Substitutions in a nanobody against a DUF1883 protein

The target is a bacterial DUF1883 domain-containing protein: MNFLHWEGSAGPCDAIVVTLDHAANVQLLDDLDFSNYRADRSFHYRGGYFRRSPVVLRPPHTGHWHVVIDLGGHAGSVRAGIRVVSNAA

Starting nanobody, numbered sequentially along the chain: AVQLQASGGGFVQPGGSLRLSCAASGFTVDDYAIGWFRQAPGKEREFVSYIAAYDDDTYYEDSVKGRFTISRDNSKNTVYLQMNSLRAEDTATYYCAASDLNVLRKRHVRYWGQGTQVTVSS

Modelled complex:
């Protein structure tokens, strides 16, 4: 399945800001859940399906995180930008 | 709190019709992929149908295509499953389900409703 992918360190004092040019699923995953996503197994995530940007994701704890952007298997394309804003209240 | 209230089940003879309702609270039905699964005794819960968030595209399991129609009424915050030409194999507990992704798969169901029984028997 095609997806856009970002990974990096972030925590609750950060905001991961995602810009989209098309409606898409935006999912924040830890390492285990990203592994499960790739293997088509059950996984947990934060986020959902967004029609408007920016999408703001806030990790529940400090760690290594993945942002996965996909169209759920539907045809189309999406372009995205991802920025991490530290100390974002 | 999010709740899905399923209703409309009952007993019907083969060839009959029923309409199931799934009333949502705590979220707007247009923002979610919402649909139905069913579970016959001794079987796993299986996909029946869903309607996509926002764009109203509809999806059906092959065995129900042409007989079942899913629809959404945003004014009542409710999703309906119109079941026509019912057969004995349609007998099951039907569960309303919702996902906050753009697709509805059993492994990604965020919210389940309680079941409503549909029994098709002569």
């Amino acid at each position: 399945m095609n997806f856009l992918h970002w990974e990096g360190s972030a925590g609750p004092c950060d905001a991961i800001v995602v810009t989209l040019d098309h409606a898409a699923n935006v999912q924040l995953l830890d390492d285990l859940d990203f592994s499960n996503y790739r293997a088509d197994r059950s996984f947990h995530y934060r986020g959902g399906y967004f029609r408007r940007s920016p999408v703001v994701l806030r990790p529940p704890h400090t760690g290594h995180w993945h942002v996965v952007i996909d169209l759920g298997g539907h045809a189309g394309s999406v372009r995205a930008g991802i920025r991490v804003v530290s100390n974002a209240a | 709190a999010v709740q899905l209230q399923a209703s409309g089940g009952g007993f019907v003879q083969p060839g009959g019709s029923l309409r199931l309702s799934c009333a949502a609270s705590g979220f707007t039905v247009d923002d979610y992929a919402i649909g139905w699964f069913r579970q016959a005794p001794g079987k796993e819960r299986e996909f029946v149908s869903y309607i996509a968030a926002y764009d109203d595209d509809t999806y059906y399991e092959d065995s129900v295509k042409g007989r079942f129609t899913i629809s959404r009424d945003n004014s009542k915050n409710t999703v309906y499953l119109q079941m026509n030409s019912l057969r004995a194999e349609d007998t099951a507990t039907y569960y309303c389900a919702a996902s906050d992704l753009n697709v509805l798969r059993k492994r990604h169901v965020r919210y389940w409703g309680q079941g409503t029984q549909v029994t098709v028997s002569s």

All structures and binding changes here come from a model's prediction of each variant's interface, not from measurement.

Step 1. Per the model, binding after A53P moves sharply upward relative to the start. The starting nanobody has no reliable placement on the target, whereas the variant docks with P53, in CDR2, against target Y49. Proline may both stiffen the loop and offer the tyrosine a nonpolar ring. This variant becomes the working design.

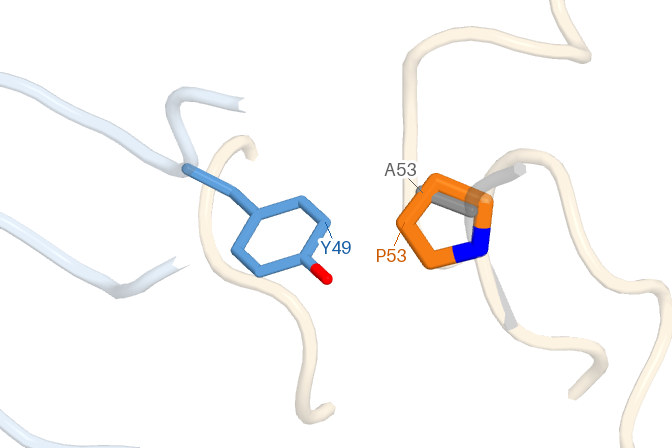
A53P beside target Y49, with the old side chain gray, the new one orange and the target residue blue. Here and below, any dashes link polar atoms that lie close in one sampled model; some don't hold up in repeat predictions, and the text doesn't count them.

Step 2. Introduced into CDR2, Y54F gives a predicted affinity that is essentially conserved. Either ring lies against target Y49 and R51, suggesting that the hydroxyl contributes little. Binder R110 loses a hydrogen bond to the target Y45 backbone at no evident cost. The working design keeps Y54.

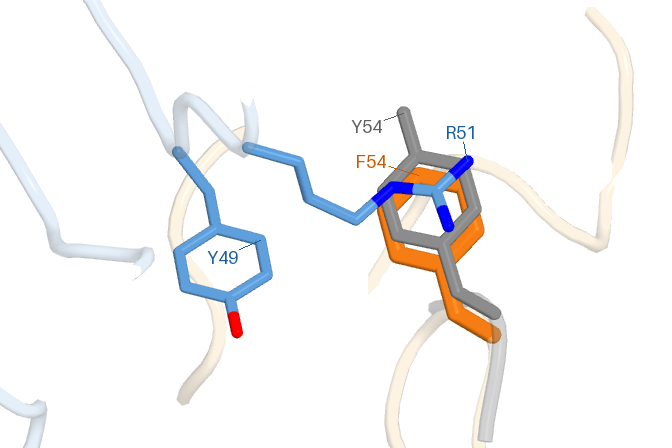
Y54F with target Y49 and R51.

Step 3. A52E is worth a look, because it improves modelled binding. Alanine at this CDR2 position makes no consistent contact, while the longer glutamate reaches target H74, resting against it and forming a hydrogen bond. The binder D100 backbone also gains a bond to target Y45, although binder Y59 leaves H74 and binder R110 loses its bond to the Y45 backbone. E52 is carried forward.

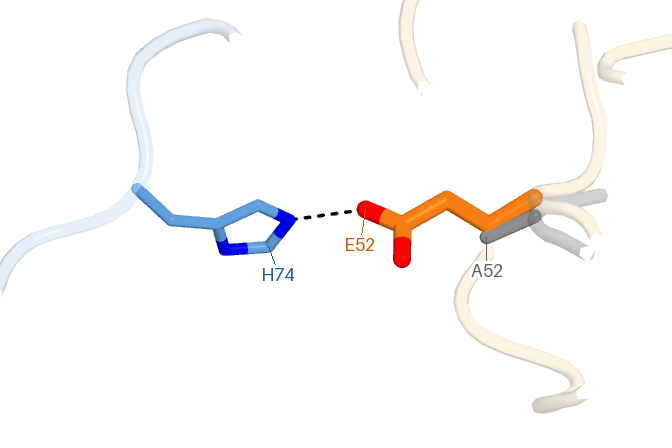
A52E with target H74.

Step 4. L101N, in CDR3, probably impairs binding severely. Leucine nestles among target N25, Q27, Y45 and G48, mostly strand residues, and with asparagine the model cannot place the binder reliably. A polar amide seems a poor replacement for leucine's hydrocarbon surface. L101 stays.

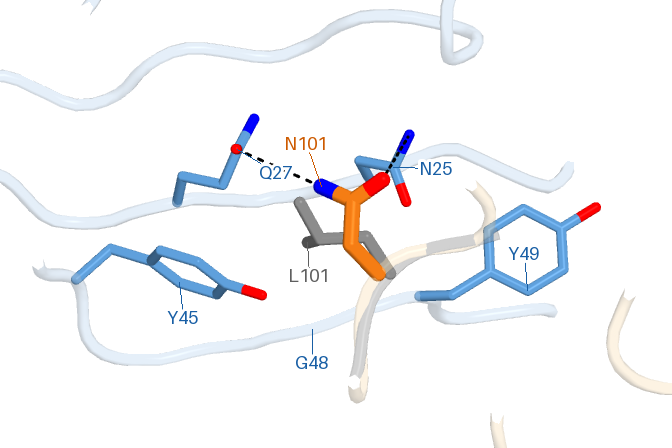
L101N with target N25, Q27, Y45, G48 and Y49.

Step 5. Per the model, binding after N102K falls far below that of the working design. This CDR3 asparagine hydrogen-bonds to target N25 through both backbone and side chain, bonds to the target L71 backbone and touches target Y49. Lysine leaves no dependable docking, perhaps because a long, charged chain cannot reproduce that polar network. N102 stays.

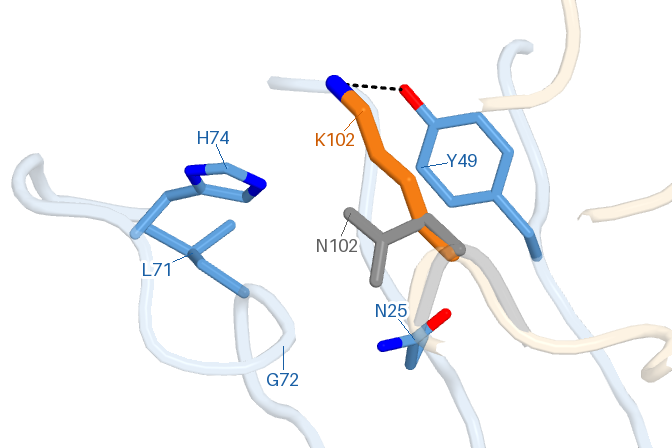
N102K with target N25, Y49, L71, G72 and H74.

Step 6. Introduced into the binder, L101S gives a computed affinity that is badly compromised. Leucine's fit against target N25, Q27, Y45 and G48 again gives way to an uncertain complex. Serine, small and polar, presumably leaves this patch uncovered. The substitution is dropped.

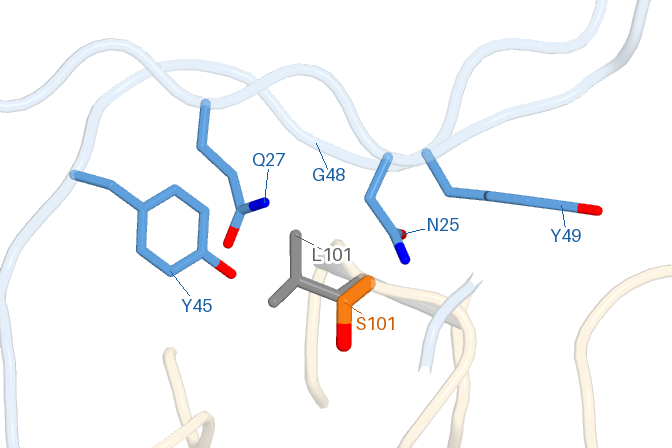
L101S with target N25, Q27, Y45, G48 and Y49.

Step 7. R107H merits a look, because it impairs predicted binding. The CDR3 arginine runs along target loop residues D40, R41 and S42 and forms a salt bridge with D40. Histidine, shorter and mostly neutral, retains only S42, so lost reach and charge are likely causes. The bond from the binder D100 backbone to target Y45 also disappears. R107 stays.

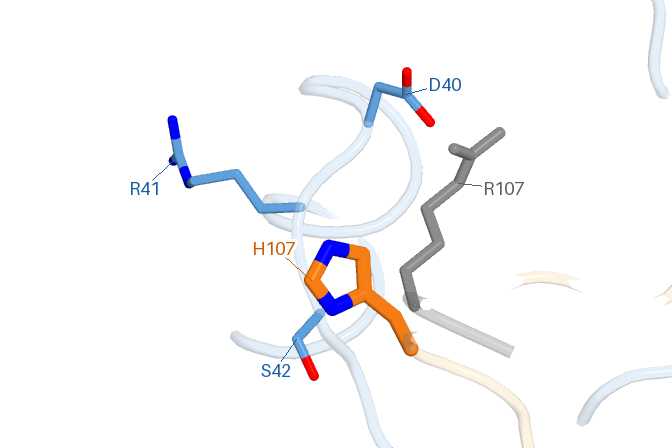
R107H with target D40, R41 and S42.

Step 8. I34V is expected to make no real difference to binding. Neither residue at this CDR1 position contacts the target consistently, which fits the indifference to a slightly smaller side chain. The working design keeps I34.

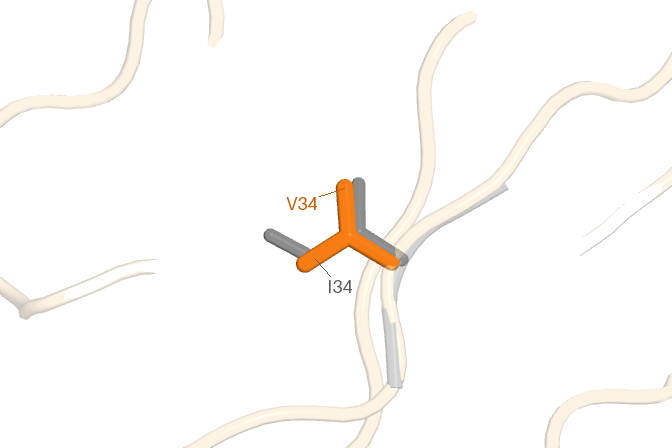
I34V, with no target residue near enough to draw.

Step 9. Per the model, binding after V103T, in CDR3, moves downward. Both side chains touch target G72, so the direct contact does not explain the decline, though a hydroxyl may suit this spot less than a methyl. Elsewhere, binder Y59 returns to target H74 and the binder D100 backbone loses its bond to target Y45. V103 stays.

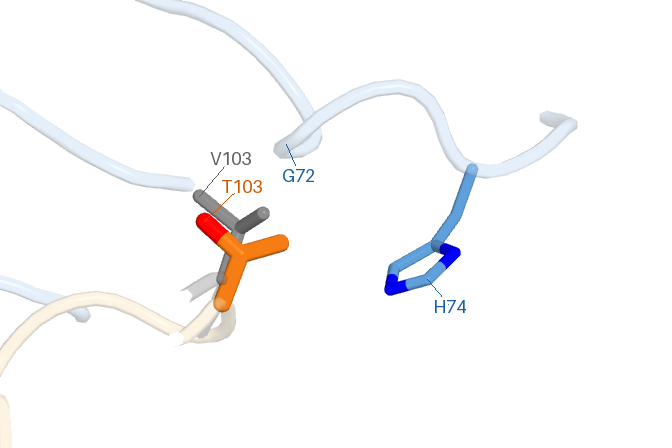
V103T with target G72 and H74.

Step 10. Introduced into CDR3, D100A gives a predicted affinity that is greatly improved. Alanine gives up aspartate's packing against target Y45 but keeps both hydrogen bonds from its own backbone, to Y45 and the target Y49 backbone. Binder S99 now bonds to Y45, while binder R107 bonds to the target Y37 backbone and meets target F43. Removing the carboxylate may let the loop settle more snugly. A100 joins P53 and E52 in the working design.

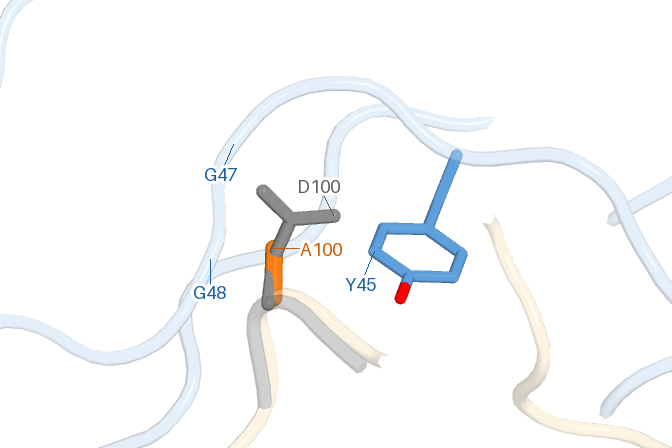
D100A with target Y45, G47 and G48.

Step 11. N102E is worth a look, because it greatly impairs modelled binding. Glutamate keeps the backbone bond to target N25 and the contact with target Y49, but loses the side-chain bonds to N25 and the target L71 backbone. Together with lysine, this suggests a need for a compact, neutral amide that both donates and accepts hydrogen bonds. N102 stays.

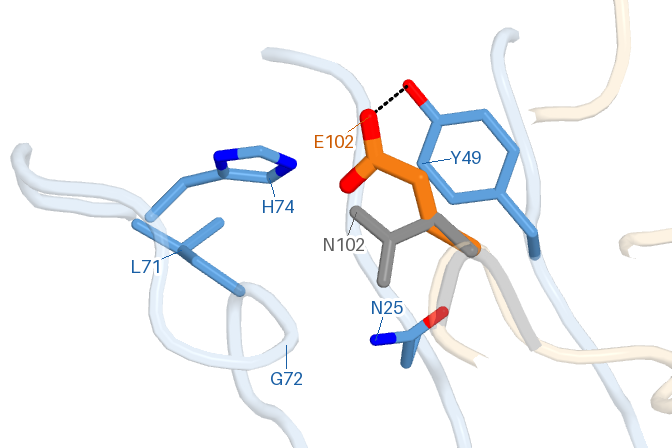
N102E with target N25, Y49, L71, G72 and H74.

Step 12. E52N probably weakens binding. Glutamate hydrogen-bonds to target H74, whereas asparagine only grazes it, and binder R107 also slips away from target F43. Like the original alanine, asparagine may lack the length or charge to engage the histidine. E52 stays.

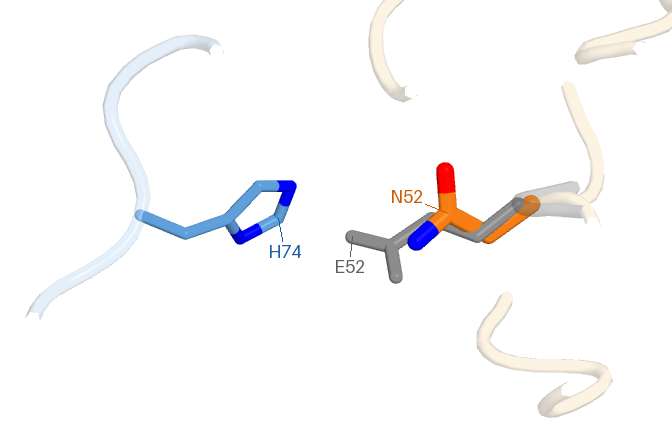
E52N with target H74.

Step 13. Per the model, binding after Y54E falls relative to the working design. Glutamate remains against target R51 and adds a salt bridge to it, but loses tyrosine's contact with target Y49. Since phenylalanine is tolerated, an aromatic ring spanning both residues appears more valuable than the charge pair. Y54 stays.

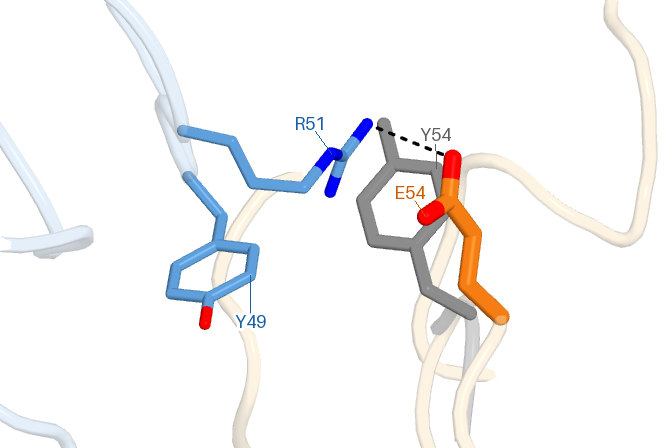
Y54E with target Y49 and R51.

Step 14. Introduced into the binder, L101G gives a predicted affinity that is severely compromised. No side chain remains to meet target N25, Q27, Y45 and G48, and the docking becomes uncertain even with A100 present. Lost nonpolar bulk would account for glycine, serine and asparagine alike. L101 stays.

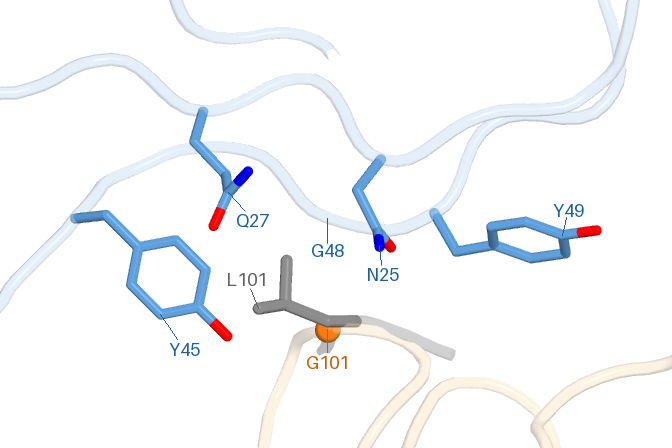
L101G with target N25, Q27, Y45, G48 and Y49.

Step 15. A100V deserves a look, because it sharply impairs computed binding. Valine presses against target Y45 and G48 and keeps the backbone pairing with target Y49, but its backbone no longer bonds to Y45. Binder S99 also loses its bond to Y45, and binder R110 its bond to the target G47 backbone. As with aspartate, a side chain larger than alanine's may disturb the loop's seating. A100 stays.

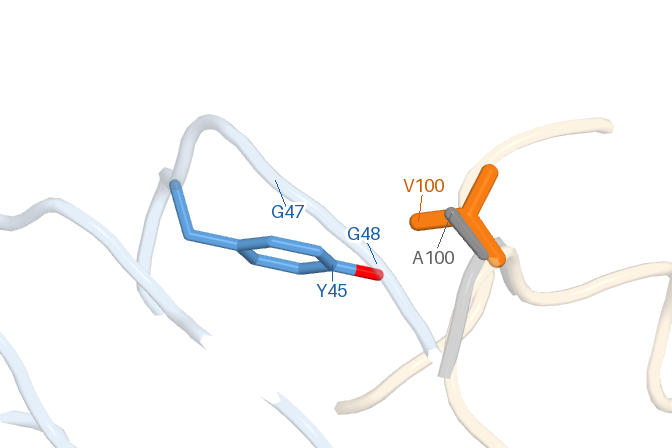
A100V with target Y45, G47 and G48.

Step 16. R107M is expected to impair binding. Methionine lies against target R41 and S42 and pairs backbone to backbone with target F43, but forfeits arginine's salt bridge to target D40 and bond to the target Y37 backbone. Binder R105 takes up a salt bridge with D40, apparently without making up the loss. R107 stays.

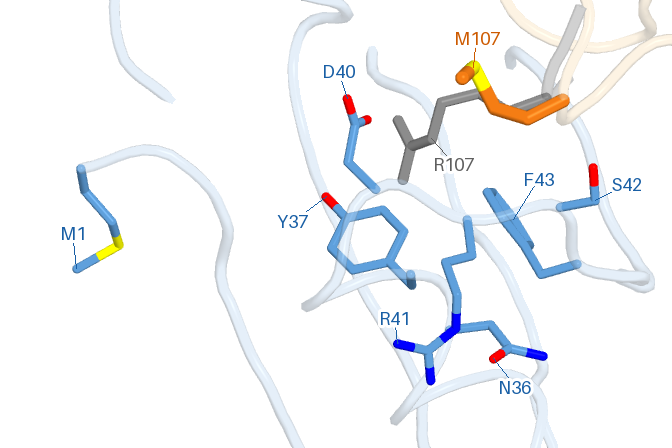
R107M with target M1, N36, Y37, D40, R41, S42 and F43.

Step 17. Per the model, binding after R107H, now alongside A100, again moves downward. Histidine touches target D40 and R41 and bonds to the backbones of target D40 and F43, while binder R105 bridges to D40. These contacts seem not to replace arginine's own salt bridge and its reach to target Y37. The working design is unchanged.

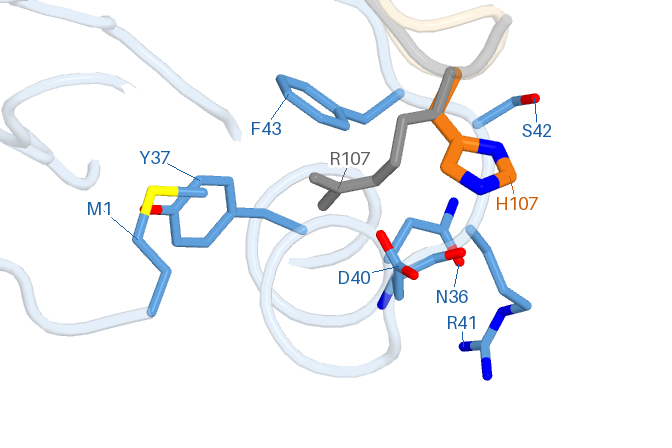
R107H with target M1, N36, Y37, D40, R41, S42 and F43.

Step 18. R110E, in CDR3, probably weakens binding. Arginine lies against target Y45 and hydrogen-bonds to the backbones of target Y45 and G47. Glutamate bonds to Y45 but makes neither backbone contact, plausibly because a carboxylate cannot donate to carbonyl oxygens. Binder H108 also loses its backbone bond to Y45, and binder R107 its contact with target F43. R110 stays.

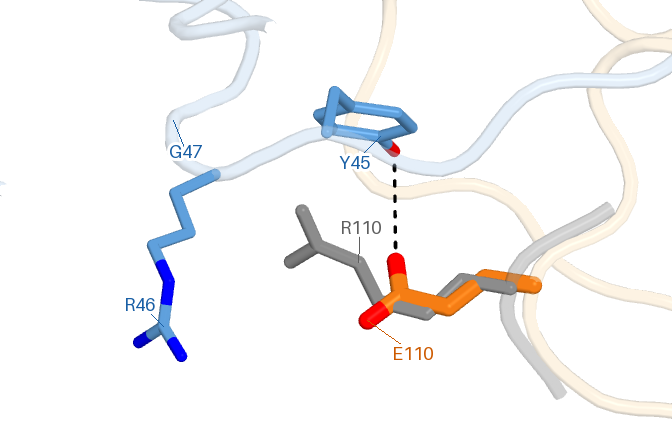
R110E with target Y45, R46 and G47.

The best design carries A52E, A53P and D100A, has a confidently modelled interface and is predicted to bind far better than the start: AVQLQASGGGFVQPGGSLRLSCAASGFTVDDYAIGWFRQAPGKEREFVSYIEPYDDDTYYEDSVKGRFTISRDNSKNTVYLQMNSLRAEDTATYYCAASALNVLRKRHVRYWGQGTQVTVSS

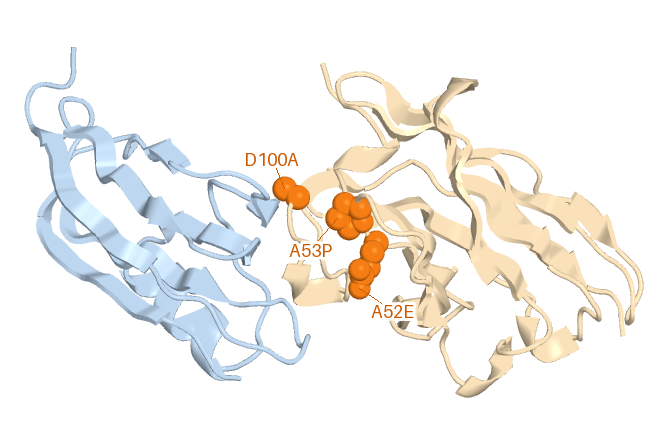
The final complex, with the target pale blue, the binder pale orange and side chains that differ from the start as orange spheres.

The predictions favor an interface carried mainly by CDR3. Binder position 100 does best with a small alanine, its backbone bonded to target Y45 and Y49. Position 101 calls for leucine's nonpolar bulk against target N25, Q27, Y45 and G48, and 102 for asparagine's amide between target N25 and L71. At 103, valine is preferred to threonine beside target G72. Arginine is favored at 107, for target D40 and the Y37 backbone, and at 110, for the target backbone at Y45 and G47. Binder S99 and H108 also bond to Y45 but are untested.

In CDR2, the predictions favor glutamate at 52 to reach target H74, proline at 53 against target Y49, and an aromatic ring at 54 across target Y49 and R51. They most strongly disfavor small or polar residues at 101, longer charged ones at 102, aspartate or valine at 100, and alanine at 53. They also weigh against shortening E52, replacing either arginine as tried here, or trading the ring at 54 for a salt bridge.